# Notes on a minibinder against a secreted endonuclease from Legionella

Target, a secreted endonuclease from Legionella (possibly one domain of it): MLRFVVMAWAMFMLNSCAAHDERYYRLNPPELIDVMKACPEKQPRHLSCDELKPVFAEVSQMAYQLQINPQRFGSRILSLQEELGKQQALLEQNPNQPQLAADIEKKQQQLAELLAIVRWLEAPEG

Starting design, a 92-residue minibinder: SEEVKKELRKYDRKPNKLLRKIYKAKEKLEKAGGEDEEIEKEIEKLAEEFEKTDKELKEELEKNYPGEDSSEKSDIEFLSDLRKNTLKKLLN

A model of the two together, with the target as the first chain:
Amino acid sequence: MLRFVVMAWAMFMLNSCAAHDERYYRLNPPELIDVMKACPEKQPRHLSCDELKPVFAEVSQMAYQLQINPQRFGSRILSLQEELGKQQALLEQNPNQPQLAADIEKKQQQLAELLAIVRWLEAPEG
Amino acid sequence: SEEVKKELRKYDRKPNKLLRKIYKAKEKLEKAGGEDEEIEKEIEKLAEEFEKTDKELKEELEKNYPGEDSSEKSDIEFLSDLRKNTLKKLLN
Repeated sequence: MLRFVVMAWAMFMLNSCAAHDERYYRLNPPELIDVMKACPEKQPRHLSCDELKPVFAEVSQMAYQLQINPQRFGSRILSLQEELGKQQALLEQNPNQPQLAADIEKKQQQLAELLAIVRWLEAPEG
Repeated sequence: SEEVKKELRKYDRKPNKLLRKIYKAKEKLEKAGGEDEEIEKEIEKLAEEFEKTDKELKEELEKNYPGEDSSEKSDIEFLSDLRKNTLKKLLN
């Protein structure tokens, strides 16, 4: 019981203090869309509308790719998952591999971004 | 096993091609002002063919992977669900 309360507080504190950077919006397409709809009349707090335009273009392109070819999009997800599994096993065998660890981190970010697009597509329209 | 994988790939390819055709027909419908009987009929026909193809895939999947938990079955089901959800959004 105490363990769960401490974890919940830590997660809440980190989320409450974090600025909404480019990474945040790549992982939260509905919020990115809402912010961009209000541009240019309302500027977001930590990033300008001009700074978010290329992020919006990239996220929109990924959403488009999912819509026109979900098999290819899904295959990228499955391929990244398979590659990550192999790389994580290699890192477990020999943990002191800074390039491998960096490659894993990059692929984890790519995977998270693709999955965010999938969740957005699968969300009910309100 | 290898021949089963080839056959299942054929089933993935056809519904993906149908979905792309539906997407293009939706673009044509929007250019025509959102209402066009010929285009709407084409979309309906393609969606029916997609449903038939998806049903055939699910039947083949149960035949070749009876029981549960192979990573190949899980991967095929993930792609199938992704296509179906994409179609649902496209038709709404």

Structures and binding effects alike are computed here, with a model judging each interface in silico, and nothing has been measured at the bench.

## Helix 1 and helix 3 around the target's Pro70

The first mutant carries three mutations: isoleucine in place of Leu19, glutamine in place of Tyr23 and tyrosine in place of Arg83. In the starting design, Leu19 and Tyr23 sit on the binder's helix 1, where Leu19 rests against the target's Pro70 and Tyr23 against the target's Ile68. Arg83, on helix 3, also lies against Pro70. The mutant is expected to be a much weaker binder, and the starting design stays the best so far. The model finds no placement it trusts, so there are no new contacts to read. Replacing Tyr23 with glutamine gives up an aromatic ring beside a greasy target residue, which may contribute, but the three mutations can't be separated.

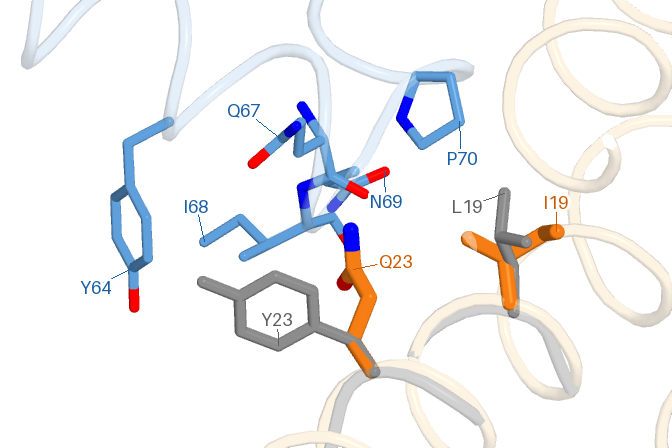
Close-up of glutamine in place of Tyr23 and isoleucine in place of Leu19, laid onto the earlier pose, with old side chains gray, new ones orange and target residues Tyr64, Gln67, Ile68, Asn69 and Pro70 blue. The close-ups each come from a single predicted structure, whose polar contacts are dashed; the text counts only contacts that most of the models share.

The next mutant has valine in place of Thr86. This helix 3 residue touches the target's Gln67 and Pro70. The mutant comes out ahead in the prediction, so Val86 is carried forward in the best design so far. Val86 keeps both contacts and adds the target's Leu66 and Leu121. Valine is about the size of threonine but has a methyl group where threonine has a hydroxyl, which probably suits these largely nonpolar neighbors. Elsewhere, the binder's Asn16 gains a hydrogen bond to the backbone of the target's Gln71, while Lys89 loses one to the backbone of the target's Ala123.

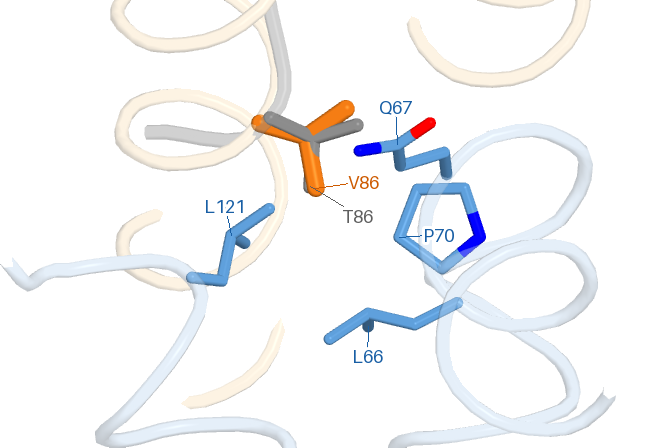
Close-up of valine in place of Thr86, with target residues Leu66, Gln67, Pro70 and Leu121.

## The outer ends of the two helices

Three mutations come together in the next mutant: methionine in place of Asp12, glutamate in place of Arg13 and methionine in place of Lys89. Asp12 and Arg13, on helix 1, only graze the target's Gln71. Lys89, near the end of helix 3, lies against the target's Leu121. The predicted effect is strongly negative, and the best design so far is unchanged. With no reliable pose, the contacts offer no explanation. All three mutations alter charge, which may matter, but nothing here shows which one does the harm.

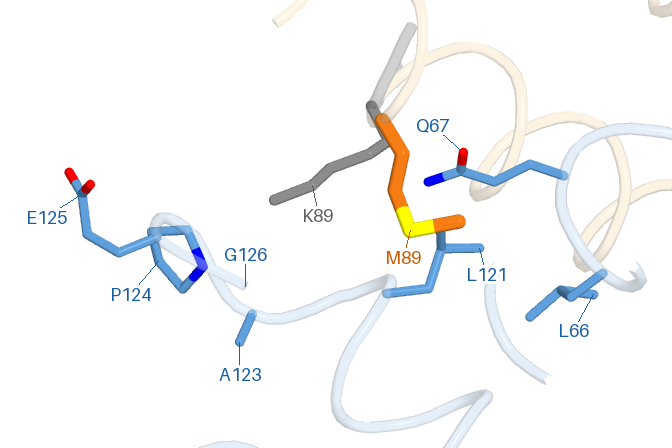
Close-up of methionine in place of Lys89, laid onto the earlier pose, with target residues Leu66, Gln67, Leu121, Ala123, Pro124, Glu125 and Gly126.

Another triple mutant has leucine in place of Arg20, tyrosine in place of Phe78 and aspartate in place of Asn92. Arg20, on helix 1, touches the target's Ile68. Phe78, on helix 3, sits among the target's Gly74, Ile77 and Leu78. Asn92, in the loop at the binder's C-terminus, has no steady contact with the target. Together these mutations are predicted to diminish binding severely, and none is kept. The model can't place the mutant with confidence. Tyrosine brings a hydroxyl group into a mostly nonpolar spot, a possible cost, though the other two changes may share the blame.

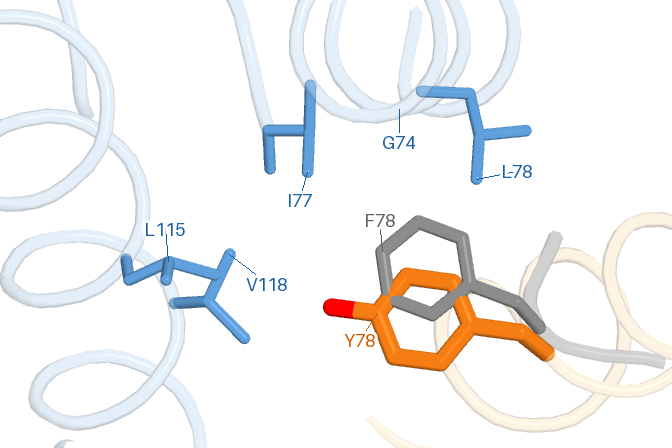
Close-up of tyrosine in place of Phe78, laid onto the earlier pose, with target residues Gly74, Ile77, Leu78, Leu115 and Val118.

## The loop before helix 3 and the helix's first turn

Here phenylalanine stands in place of Ser70, in the loop leading into helix 3. Ser70 has no steady contact with the target. The mutant is expected to bind about as well as the best design so far, which therefore remains in place with its serine. Phe70 doesn't reach the target either, which fits the flat result. Some contacts do shift elsewhere: the binder's Asp12 settles against the target's Gln71 and Arg83 forms a hydrogen bond to it, while Asn16 loses its hydrogen bond to the target's Asn69. Arg20 also leaves the target's Ile68, and Tyr23 leaves the target's Tyr64.

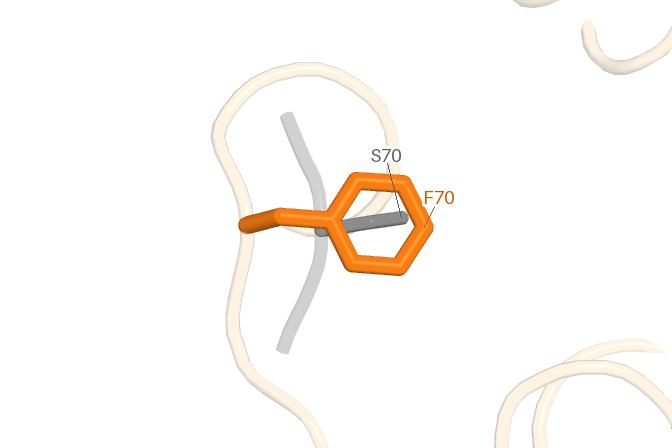
Close-up of phenylalanine in place of Ser70, with no target residue near enough to be drawn.

The next mutant has glutamate in place of Asp75. Asp75 lies early in helix 3 and touches the target's Leu78. This change comes out behind in the prediction, and Asp75 stays. Glu75 still touches Leu78, and its charge is the same as before, so the extra length of the side chain is the likeliest local cause. The other shifts are small: Asp12 gains contact with the target's Gln71, and Arg20 loses the target's Ile68.

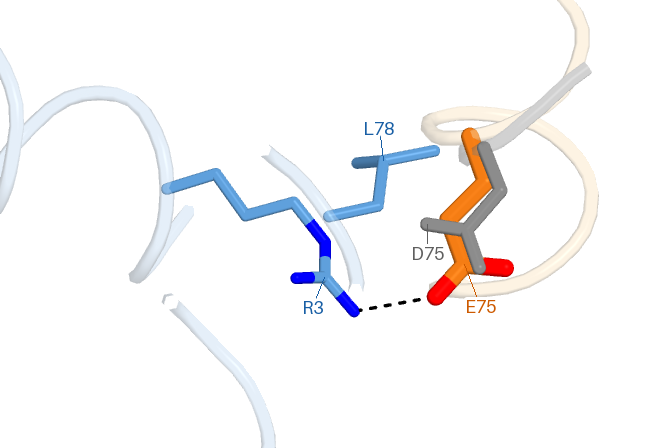
Close-up of glutamate in place of Asp75, with target residues Arg3 and Leu78.

## Position 86 on helix 3

This mutant has leucine in place of Val86, the residue that touches the target's Leu66, Gln67, Pro70 and Leu121. It is expected to be a far weaker binder, so valine remains in the best design so far. The model offers no pose firm enough to show what Leu86 would touch. Leucine is just as nonpolar as valine but larger, so a lack of room is a reasonable guess.

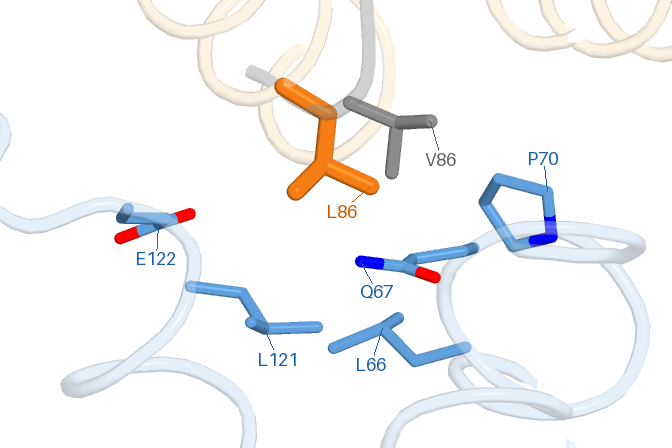
Close-up of leucine in place of Val86, with target residues Leu66, Gln67, Pro70, Leu121 and Glu122.

## Helix 1 beside the target's Gln71

Attention moves to Asp12, near the start of helix 1, which makes only marginal contact with the target's Gln71. In this mutant, isoleucine takes its place. The predicted effect is negative and large, and Asp12 is retained. No dependable pose emerges. Isoleucine can't form hydrogen bonds through its side chain, which makes it a doubtful partner for the polar side chain of Gln71.

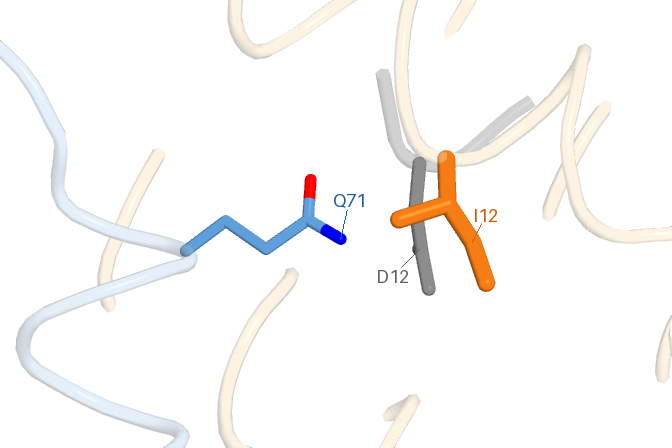
Close-up of isoleucine in place of Asp12, laid onto the earlier pose, with target residue Gln71.

The same position is tested with glutamine in place of Asp12, against the same light contact with the target's Gln71. This mutant is predicted to boost binding and becomes the best design so far, carrying both Gln12 and Val86. Gln12 now sits properly against the target's Gln71. It is longer than aspartate and uncharged yet still polar, a combination that plausibly suits a glutamine neighbor.

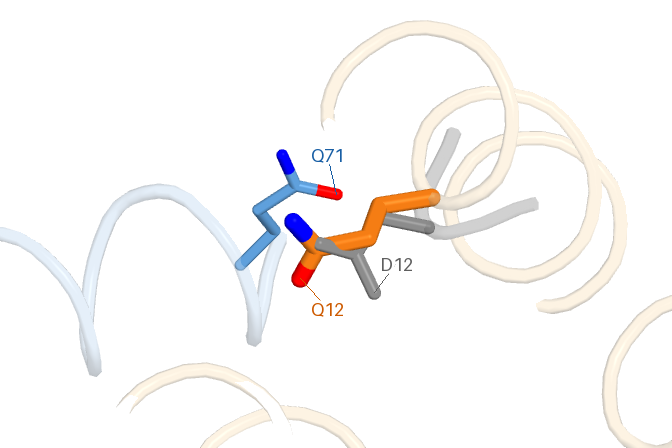
Close-up of glutamine in place of Asp12, with target residue Gln71.

A further mutant has serine in place of Gln12, which at this point rests against the target's Gln71. It is predicted to bind much more weakly, and Gln12 is kept. Ser12 still touches Gln71, and the binder's Arg83 even gains a hydrogen bond to that residue, so the listed contacts don't account for the size of the drop. Serine is polar but much shorter than glutamine, and the lost reach may be part of the answer.

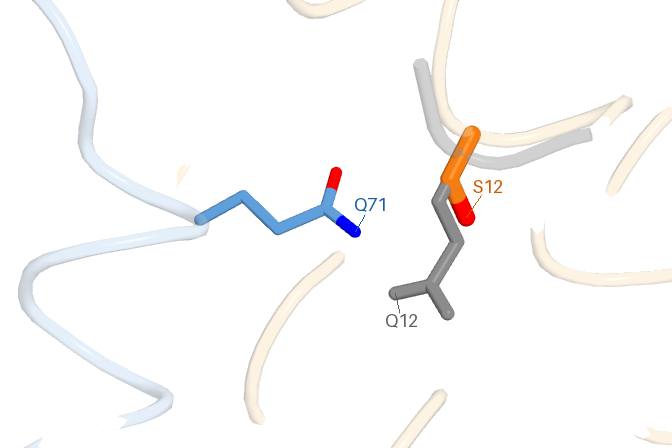
Close-up of serine in place of Gln12, with target residue Gln71.

One turn further along helix 1, arginine stands in place of Asn16. Asn16 forms hydrogen bonds to the target's Asn69 and to the backbone of its Gln71, and also lies against Gln71. The mutant comes out far behind in the prediction, leaving Asn16 in the best design so far. Its pose is too uncertain to show any replacement contacts. Arginine is much bulkier than asparagine and carries a positive charge, so it probably can't take over the same close polar fit.

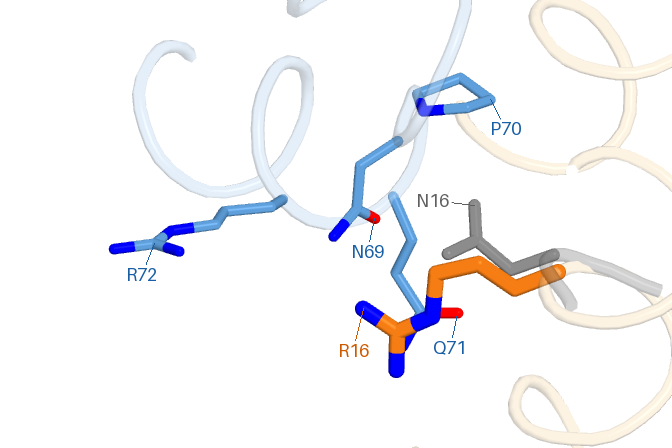
Close-up of arginine in place of Asn16, laid onto the earlier pose, with target residues Asn69, Pro70, Gln71 and Arg72.

## Helix 3, from Asn85 back to Asp75

This mutant has glutamate in place of Asn85, a helix 3 residue that touches the target's Glu122 and forms a hydrogen bond to it. Binding is predicted to fall sharply, and the asparagine stays. The model reaches no settled pose. Glutamate would set one negative charge beside another, and repulsion from Glu122 is the probable reason.

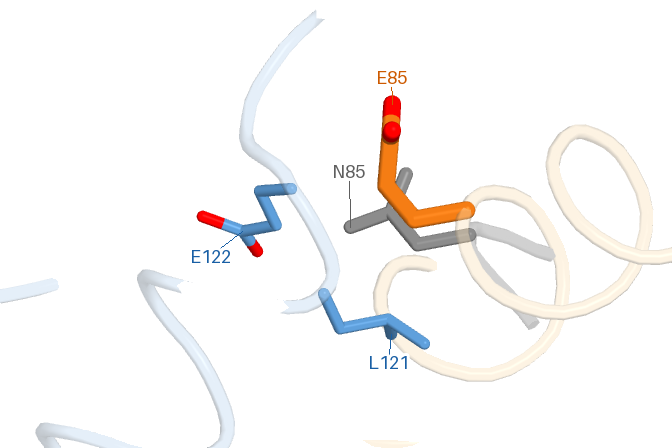
Close-up of glutamate in place of Asn85, laid onto the earlier pose, with target residues Leu121 and Glu122.

Back at the start of helix 3, isoleucine stands in place of Asp75, which touches the target's Leu78. The mutant is expected to be a much weaker binder, and Asp75 remains. Ile75 still touches Leu78, so this contact alone doesn't secure the interface. Elsewhere, Leu79 gains the target's Gln71, while Asn16 loses its packing against Gln71 and Phe78 loses the target's Ile77. Isoleucine gives up the polarity of aspartate, which may be what the position misses.

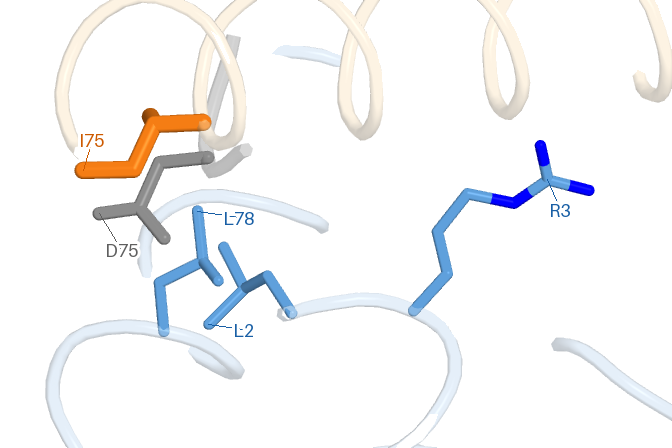
Close-up of isoleucine in place of Asp75, with target residues Leu2, Arg3 and Leu78.

In the next mutant, valine stands in place of Leu79, which touches the target's Gly74 and Leu78. The prediction puts it behind the best design so far, and leucine is kept. Val79 holds on to Gly74 and meets the target's Gln71, but it no longer reaches Leu78, as might be expected of a shorter side chain. Other contacts go too: both of Asn16's hydrogen bonds, and the binder's Leu82 against the target's Pro70.

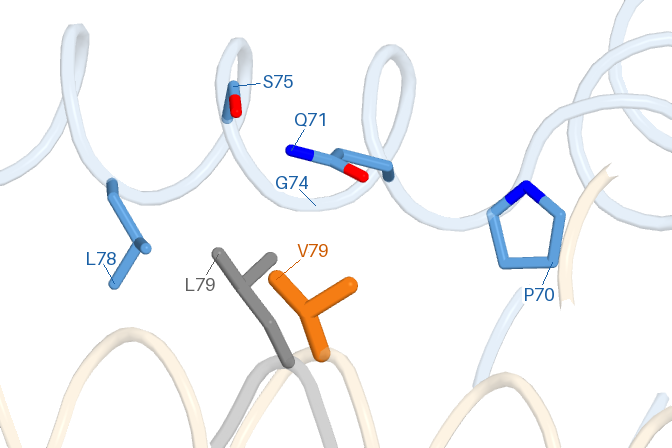
Close-up of valine in place of Leu79, with target residues Pro70, Gln71, Gly74, Ser75 and Leu78.

## Leu82, Phe78 and the residues around them

Another combined mutant has serine in place of Ala32, tyrosine in place of Asp54 and phenylalanine in place of Leu82. Ala32, on helix 1, and Asp54, on helix 2, have no steady contact with the target. Leu82, on helix 3, touches the target's Leu66, Pro70 and Val118. The predicted effect is heavily negative, and all three mutations are dropped. There is no trustworthy pose to compare. Phenylalanine is bulkier than leucine and may not fit among those three residues, but the other changes could also contribute.

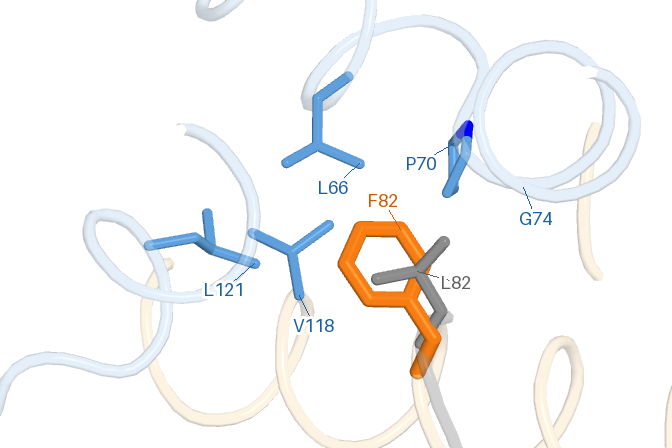
Close-up of phenylalanine in place of Leu82, laid onto the earlier pose, with target residues Leu66, Pro70, Gly74, Val118 and Leu121.

Phe78 is now changed alone, with lysine in its place. Phe78 touches the target's Gly74, Ile77 and Leu78. This mutant is predicted to lose a great deal of binding, and Phe78 stays. Its pose can't be relied on. Lysine replaces a nonpolar ring with a charged chain, a likely poor match for Ile77 and Leu78.

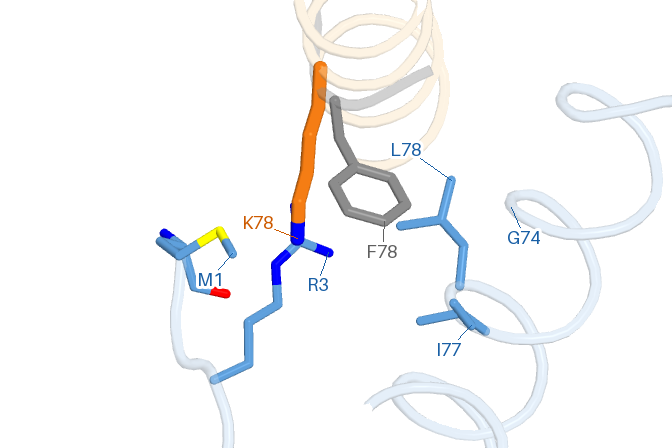
Close-up of lysine in place of Phe78, laid onto the earlier pose, with target residues Met1, Arg3, Gly74, Ile77 and Leu78.

The next mutant combines glutamate in place of Leu19, tyrosine in place of Arg20 and phenylalanine in place of Leu82. On helix 1, Leu19 lies against the target's Pro70 and Arg20 against its Ile68. Leu82 again faces the target's Leu66, Pro70 and Val118. The combination is expected to bind far more weakly, so the best design so far is unchanged. Once more, no contacts can be read with confidence. A charged glutamate beside Pro70 looks unfavorable, though its share of the loss is unknown.

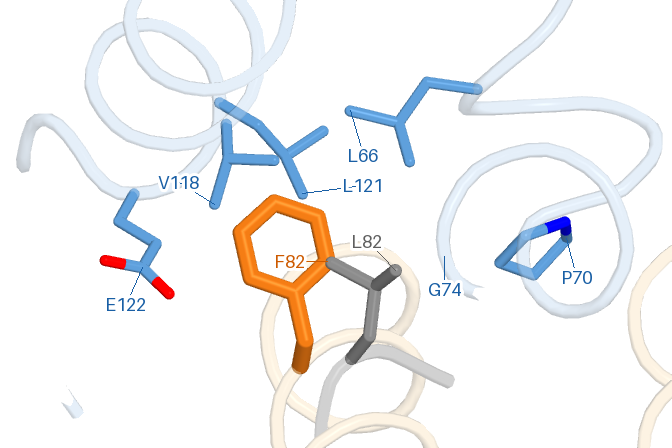
Close-up of phenylalanine in place of Leu82, laid onto the earlier pose, with target residues Leu66, Pro70, Gly74, Val118, Leu121 and Glu122.

Next come arginine in place of Lys5, arginine in place of Lys24 and asparagine in place of Asp75. Lys5 and Lys24, both on helix 1, have no steady contact with the target, while Asp75 touches the target's Leu78. The predicted effect is positive, and all three mutations enter the best design so far. Arg5 and Arg24 remain clear of the target, and Asn75 still touches Leu78. Asparagine is close to aspartate in size and stays polar without the charge, which may suit this spot, but the gain can't be assigned to any one of the three.

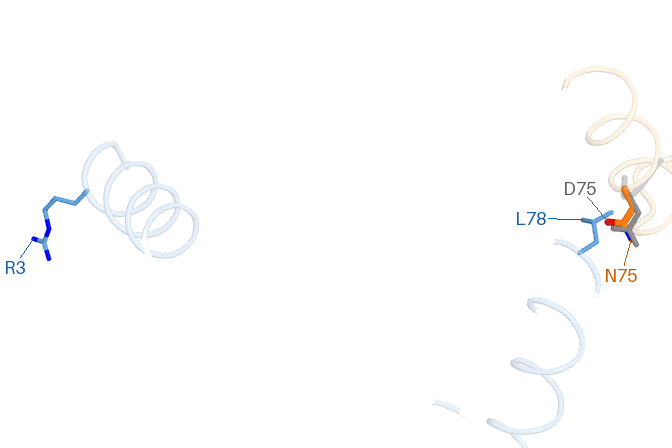
Close-up of asparagine in place of Asp75, with target residues Arg3 and Leu78.

This last mutant is the overall best. It carries Arg5, Gln12, Arg24, Asn75 and Val86, and is predicted to bind far better than the starting design.

Final design: SEEVRKELRKYQRKPNKLLRKIYRAKEKLEKAGGEDEEIEKEIEKLAEEFEKTDKELKEELEKNYPGEDSSEKSNIEFLSDLRKNVLKKLLN

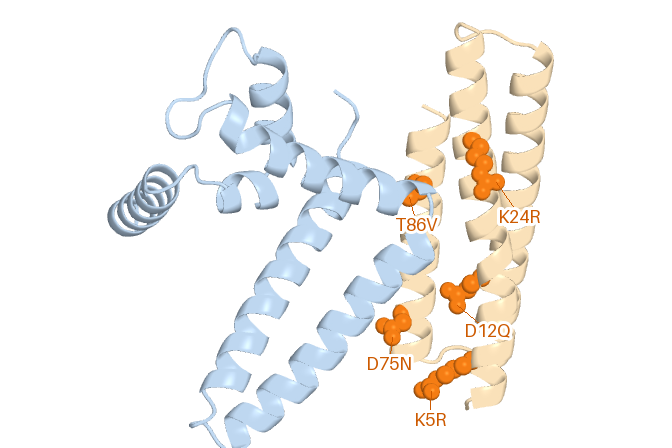
The whole final complex, with the target pale blue, the binder pale orange and the side chains that differ from the starting design shown as orange spheres.

## What this target wants from a binder

The predictions favor a nonpolar strip on helix 3, facing the target's Leu66, Pro70, Gly74, Ile77, Leu78, Val118 and Leu121. Position 86 wants a compact nonpolar side chain: valine is preferred to both threonine and the larger leucine. Position 79 favors leucine over the shorter valine. Position 78 favors phenylalanine, and lysine is best avoided there. Leucine is the safer choice at 82, although phenylalanine was tried there only alongside other mutations.

Polar residues frame this strip. Asn16 serves the target's Asn69 and Gln71, and arginine is a poor substitute. Asn85 pairs with the target's Glu122, where a second negative charge should be avoided. Position 12, near Gln71, favors glutamine over aspartate, serine or isoleucine. Its contact isn't among the steady ones in the final model, however, so the reason remains open. Position 75 seems to want a short polar side chain, since glutamate and isoleucine both fare worse than aspartate, while the case for asparagine rests on a combined mutant.

Leu19 and Tyr23 keep their contacts with the target in the final model, but their replacements were tested only in combinations, so keeping them is the cautious choice. The loop at position 70 appears tolerant, at least of phenylalanine.